An aspartate on a loop of the sarcosine oxidase gamma subunit, from a Hyphomicrobiales bacterium, puts a negative charge just two residues along from a proline ring. This stretch is the site faced by a 63-residue helical minibinder. Every structure and outcome here comes from computed predictions, and nothing has been measured.

The target: MPDTHPAFKRVSGLEGIAIAGRFGAAGNQAVCISVCPPRDVVFITALNGQTGNLKKQLKKHCGADLPGPGRSSSGKSCTVHWAGPNQWYVVGTCDLTGKLAGIASQVDQSHGRITIVVSGENARHVLAKGTPVDLHPDVFRARHCALTEMAHISVHLAKTADNEFEISLYRGFAESFWEWLCEMSQEFGYQVK

The starting binder: VSEEVIEIIEKLVKSKKFKKLYEFLKKFGDFKDRYKLLEEVKKIFRKYKVPQEETEYFLSPLV

Backbone model:
């Protein structure tokens, strides 16, 4: 028996399902799919009238601007994504414990959400099949994000580079989303890493 | 996707008749390949600079 036990590690939620390899149609394989390793995720909701103070605290403690609708901002070791009216995700390392009293609520979602990375020249063509959001690079650029449905699953979609997207969703829907994603990627060929 | 369908959609978008567009798109909500039409409509929305915040509502029949 191995000496290590998964119970002491944060797991992705797709172990045994997201198997590395090359799949789908023979071709340029310009779709790459991976499961992002677990990261800290905090969901923030600003109290009424407190967005100015929230902006100051994020800048002070995370080095991040408070992004407007559909935008993301980089901090020192984190990213802040707009996630609805008065709502944001802070992903990565930023300790706001005790810094937002009277300003915003904080809910730890590190264990309940999974992030899937889809990249490559055909990534947007795969993802576009499941969402009304227009992913054309003229209108959806790096540091753009959207709260949307994709394949009838509520997701947070972020474009992190010219041909790279992060899709964040509840762990409970991860297997269903993965199956859809692989099916839609078949025509292009895809790699799982 | 037929050329006739695309021409109808384009006329509705150009004339800003989005409620009629929504009702027209509902006719295709059960089609297996509706995502191909979805992408054509997104292209038309870009051509006529329809604000991104409006696209979800009018495209919802195709998603």
């Amino acid at each position: 028996m191995p000496d290590t036990h998964p119970a002491f590690k944060r797991v992705s939620g797709l172990e045994g399902i997201a198997i590395a390899g090359r799949f789908g149609a023979a071709g340029n394989q310009a779709v790459c799919i991976s499961v992002c390793p677990p990261r800290d995720v905090v969901f923030i909701t600003a109290l009424n009238g407190q967005t100015g103070n929230l902006k100051k605290q994020l800048k002070k403690h995370c080095g991040a601007d408070l992004p407007g609708p559909g935008r993301s901002s980089s901090g020192k070791s984190c990213t802040v994504h707009w996630a609805g009216p008065n709502q944001w995700y802070v992903v990565g390392t930023c300790d706001l414990t005790g810094k937002l009293a009277g300003i915003a609520s904080q809910v730890d979602q590190s264990h309940g959400r999974i992030t899937i990375v889809v990249s490559g020249e055909n990534a947007r063509h795969v993802l576009a099949k499941g969402t009304p959001v227009d992913l054309h690079p003229d209108v959806f650029r790096a540091r753009h994000c959207a709260l949307t449905e994709m394949a009838h699953i509520s997701v947070h979609l972020a474009k992190t580079a010219d041909n790279e997207f992060e899709i964040s969703l509840y762990r409970g829907f991860a297997e269903s989303f993965w199956e859809w994603l692989c099916e839609m990627s078949q025509e292009f060929g895809y790699q799982v890493k | 996707v037929s050329e006739e369908v695309i021409e109808i959609i384009e006329k509705l978008v150009k004339s800003k008749k989005f409620k009629k567009l929504y009702e027209f798109l509902k006719k295709f909500g059960d089609f297996k390949d509706r995502y191909k039409l979805l992408e054509e409509v997104k292209k038309i929305f870009r051509k006529y600079k329809v604000p991104q915040e409006e696209t979800e509502y009018f495209l919802s029949p195709l998603v």

The aspartate is the target's Asp134, and the proline is Pro132. Each step mutates the binder and compares the result with the parent, the best design so far.

The first step is L59K, on the binder's fourth helix, where Leu59 rests against the target's Pro132. The predicted effect is much weaker binding, and the variant has no reliable placement on the target. A charged amine is probably a poor neighbor for the nonpolar ring.

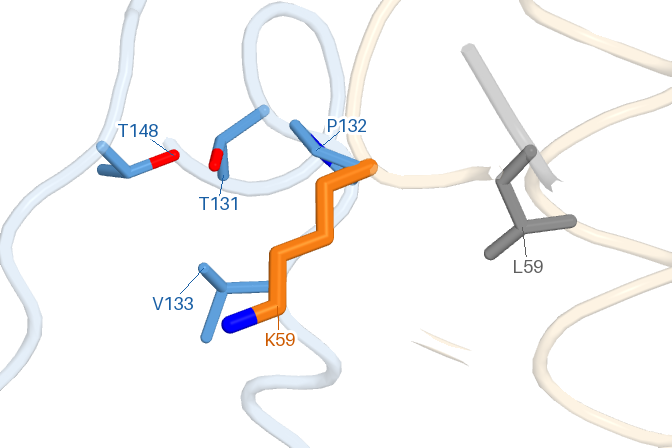
L59K laid onto the parent's pose near the target's Pro132 and Thr148, with the old side chain gray, the new one orange and target residues blue. Only one of the repeated predictions is pictured each time, with dashes for its possible hydrogen bonds; some don't hold up in repeat predictions, and the text doesn't count them.

R46K changes an arginine on the third helix that forms a salt bridge with the target's Asp134 and lies against His136 and Val139. The prediction places it far below the parent, with no dependable pose. Lysine keeps the charge, so arginine's reach and flat guanidinium group may matter too.

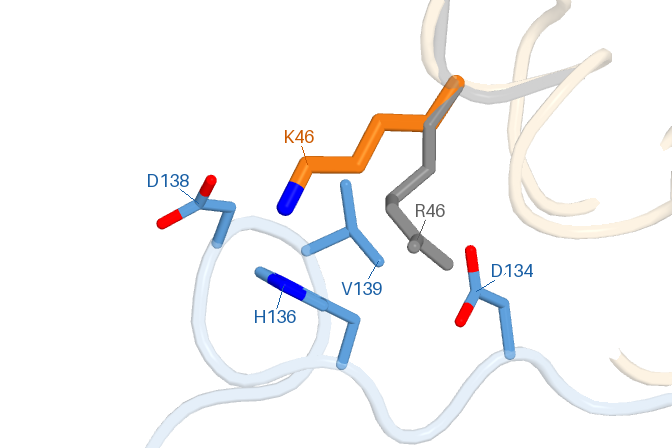
R46K overlaid on the parent's pose, with the target's Asp134, His136 and Val139.

Next comes K42F/V63M. The binder's Lys42 hydrogen-bonds to the backbone of the target's Ala128, Thr131 and Val133, while its terminal Val63 touches Gly130, Thr131 and Pro132. The pair is predicted to lower affinity, and its docking is uncertain. A phenyl ring cannot donate those hydrogen bonds, though either mutation could be responsible.

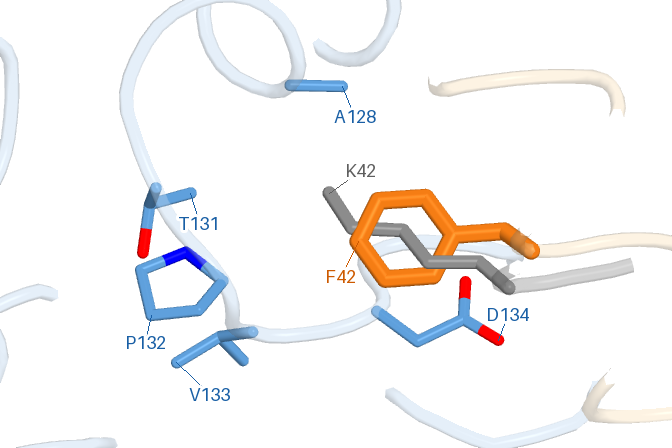
K42F beside the target's Ala128 and Thr131 through Asp134.

E39M replaces a third-helix glutamate that only grazes the target's Ala128. Next to the parent, this variant is expected to bind worse. No convincing pose emerges, and so faint an original contact does little to explain why.

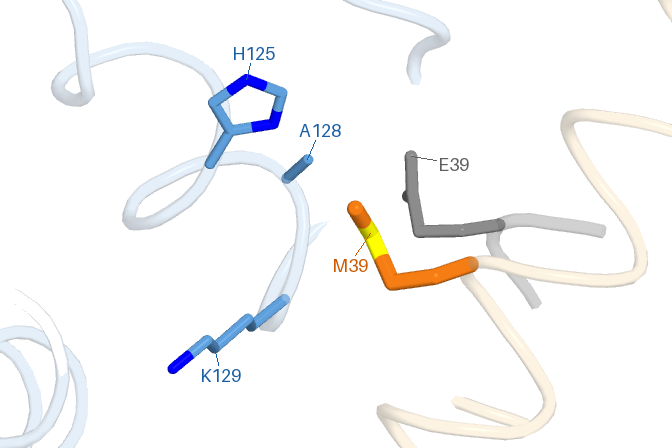
E39M with the target's His125, Ala128 and Lys129.

E39D shortens the same glutamate, the one brushing Ala128. Predicted binding is about unchanged, and the parent stays. Asp39 makes no lasting contact with the target. Given the methionine result, an acidic or polar side chain may count for more here than the touch itself.

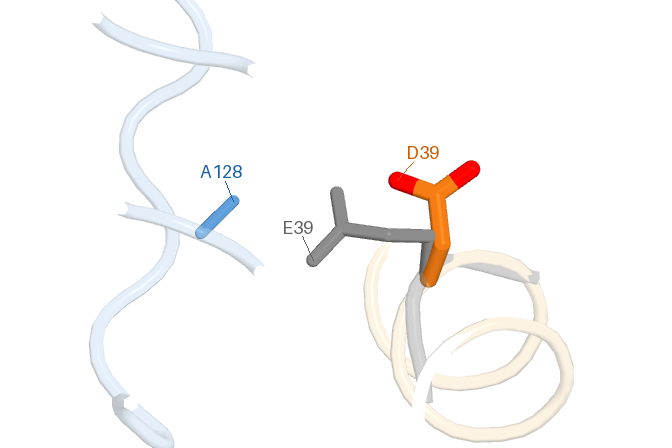
E39D near the target's Ala128.

R46Q puts a neutral amide in place of the arginine paired with the target's Asp134. It ranks far below the parent in the prediction and finds no trustworthy pose. Glutamine cannot form the salt bridge and, like lysine, lacks the guanidinium group.

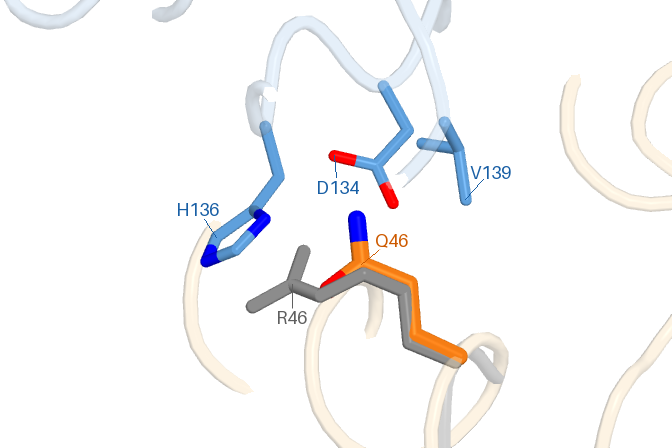
R46Q superimposed on the parent's pose, with the target's Asp134, His136 and Val139.

S60K alters a fourth-helix serine that has no regular contact with the target. The mutation is predicted to enhance affinity, and the variant becomes the parent. Lys60 makes no consistent contact either, so the contacts leave this gain unexplained.

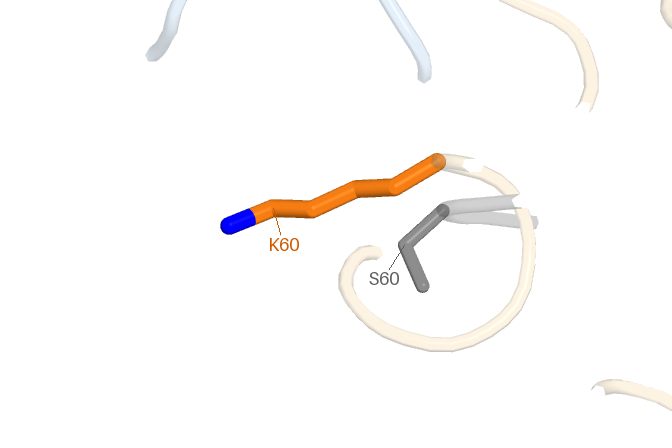
S60K, with no target residue close enough to draw.

Q52M/L59F changes two residues on the fourth helix. Gln52 lies against the target's Val133 and Asp134 and hydrogen-bonds to the Asp134 backbone, while Leu59 touches Pro132. The variant is expected to bind far worse than the parent, and it cannot be placed with confidence. Methionine gives up the hydrogen bond and phenylalanine may crowd the proline, but their effects cannot be separated.

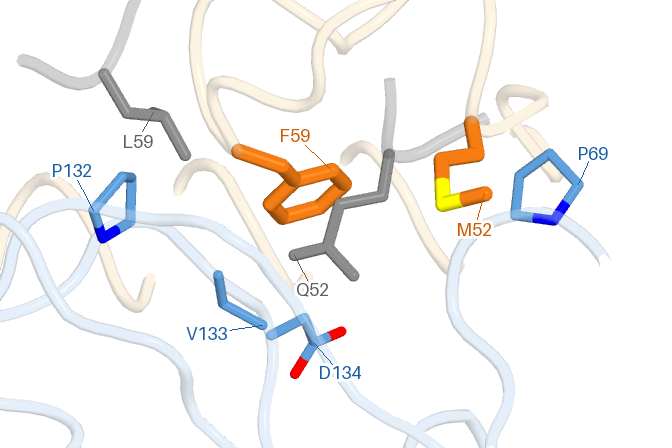
Q52M/L59F with the target's Pro69, Pro132, Val133 and Asp134.

L38K swaps a third-helix leucine that lightly touches the target's Ala128 and Thr131. The computed result is much weaker binding, with no settled pose. The leucine may support the binder's own core, or a new positive charge may sit badly near the binder's Lys42 and the target's Lys129.

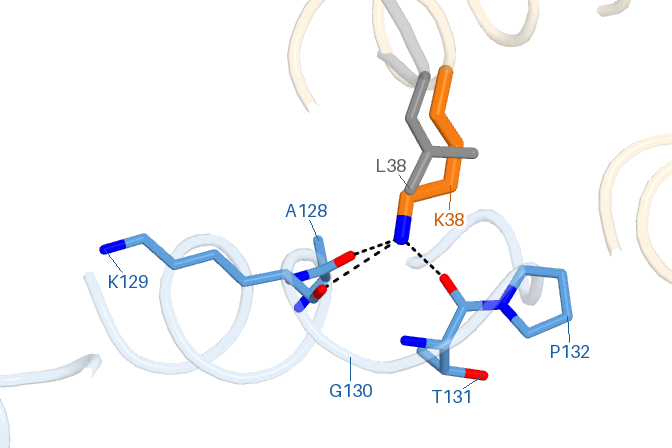
L38K beside the target's Ala128 through Pro132.

V41S, on the same helix, replaces a valine that makes no persistent contact with the target. The prediction puts it above the parent, so it is carried forward with S60K. Ser41 also stays clear of the target, but the binder's Glu56 now reaches Val133 and Leu59 loses touch with Pro132. A small shift in how the helices sit could be the cause.

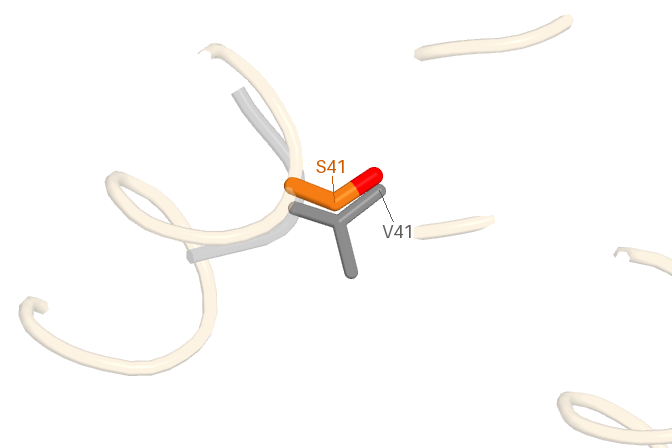
V41S, with no target residue near enough to show.

E39Y/K42R changes both the glutamate skimming the target's Ala128 and the lysine bonded to its backbone. Computed affinity falls sharply. Tyr39 finds no steady partner. Arg42 keeps the backbone hydrogen bonds but no longer lies against Pro132, and the binder's Gln52 slips off Val133. Arginine may fit this spot less snugly, though losing the acid at position 39 could also be to blame.

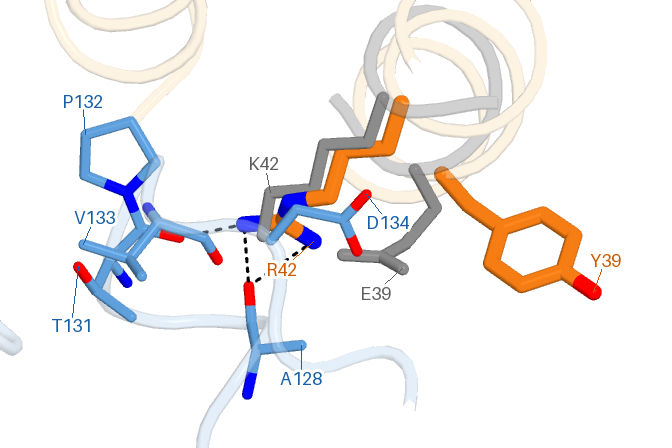
E39Y/K42R with the target's Ala128 and Thr131 through Asp134.

R46P returns to the arginine that meets the target's Asp134, His136 and Val139. This variant is modelled as binding far worse than the parent, without a credible pose. Proline removes the guanidinium group and may also bend the helix.

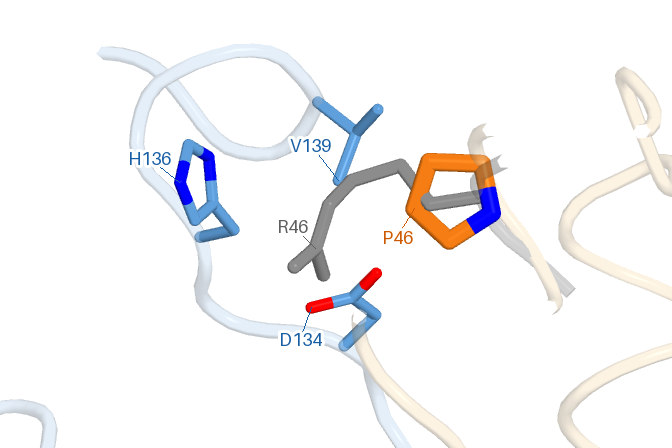
R46P laid onto the parent's pose, with the target's Asp134, His136 and Val139.

V5I/Y35L pairs a first-helix valine that has no stable target contact with a third-helix tyrosine that leans on the target's Lys129. Binding is predicted to get stronger, and both mutations join the parent. Leu35 still meets Lys129, Ile5 stays off the target, and Gln52 loses its contact with Val133. Leucine seems sufficient to cover the lysine's hydrocarbon stem, but neither mutation can be credited alone.

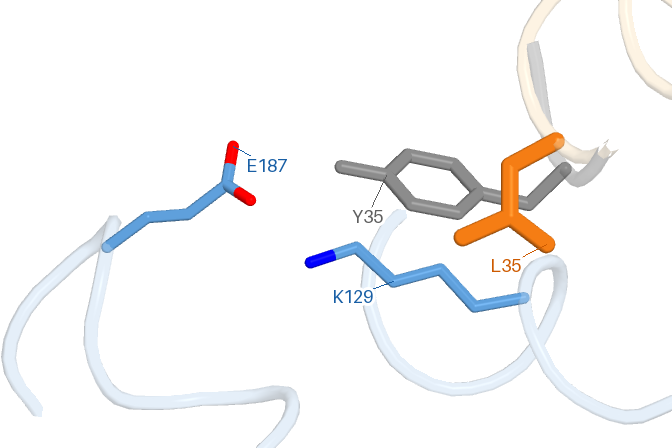
Y35L with the target's Lys129 and Glu187.

R46H tries an imidazole ring where arginine bridges to the target's Asp134 and touches His136 and Val139. It lands far below the parent in the prediction, and its placement is unreliable. Histidine is shorter and mostly neutral, which again suggests that this spot needs arginine's combination of reach, shape and charge.

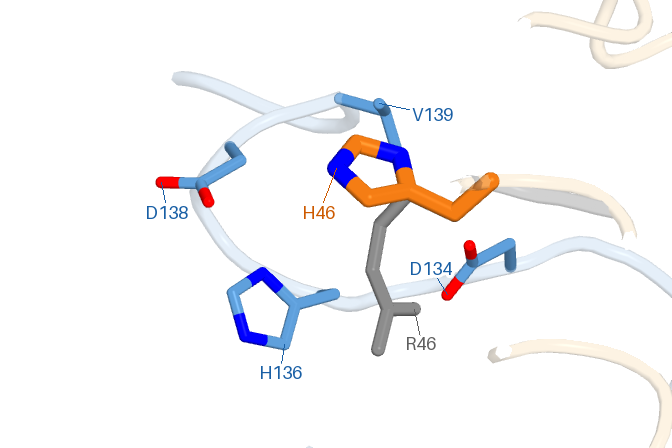
R46H overlaid on the parent's pose, with the target's Asp134, His136 and Val139.

E56Q neutralizes a fourth-helix glutamate that sits against the target's Pro132 and Val133 and hydrogen-bonds to Thr148. It is predicted to raise affinity and is kept. Gln56 holds those contacts and also packs against Thr148. Elsewhere, Gln52 regains Val133, and Lys60 forms a salt bridge with the target's Glu149. An amide probably costs less to bury than a carboxylate, and it avoids repelling Glu149.

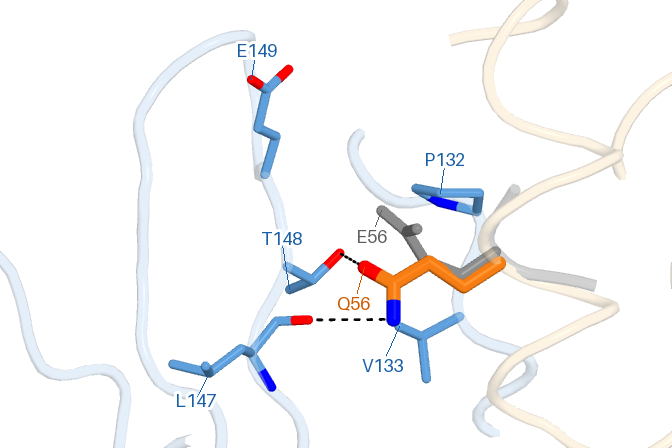
E56Q among the target's Pro132, Val133, Thr148 and Glu149.

F18Y adds a hydroxyl to a second-helix phenylalanine with no sustained target contact. The variant is expected to bind about as well as the parent and is not adopted. Tyr18 stays away from the target, while Leu59 recovers Pro132 and Gln52 lets go of Val133. These light contacts seem to come and go with little consequence.

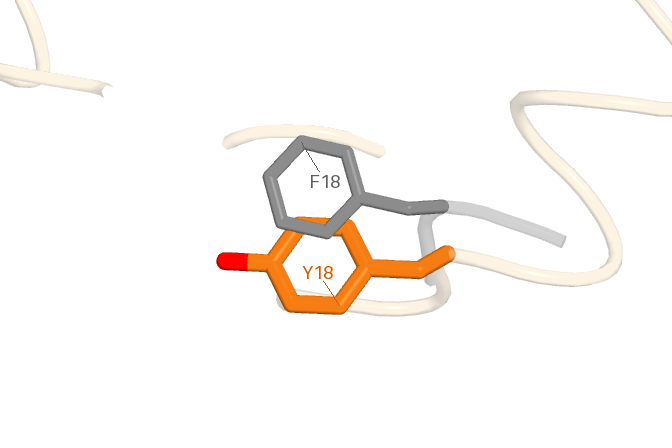
F18Y, with no target residue within drawing range.

The best design overall is V5I/Y35L/V41S/E56Q/S60K. It has a confidently modelled interface and is predicted to bind far better than the starting binder.

Its sequence: VSEEIIEIIEKLVKSKKFKKLYEFLKKFGDFKDRLKLLEESKKIFRKYKVPQEETQYFLKPLV

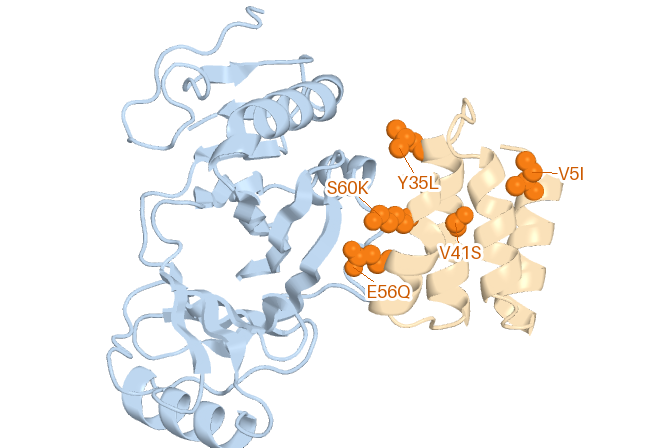
The whole final complex, with the target pale blue, the binder pale orange and the side chains that differ from the start as orange spheres.

Against this target, the predictions favor a binder that grips the loop around Pro132 and Asp134 with specific polar groups. Position 46 needs arginine to pair with Asp134, since lysine, glutamine, proline and histidine all bring large predicted losses. Lys42 and Gln52 hydrogen-bond to the target's backbone and look worth keeping, although each is changed only alongside another mutation. A neutral amide at 56 suits Pro132, Val133 and Thr148, and with it in place a lysine at 60 can reach Glu149.

Around those polar contacts, the predictions favor modest aliphatic side chains: leucine at 35 against the target's Lys129, leucines at 38 and 59, and valine at 63 beside Pro132. Away from the interface, serine is preferred to valine at 41. The changes to avoid are lysine at 38 or 59, methionine in place of the acid at 39, and probably bulkier side chains at 42.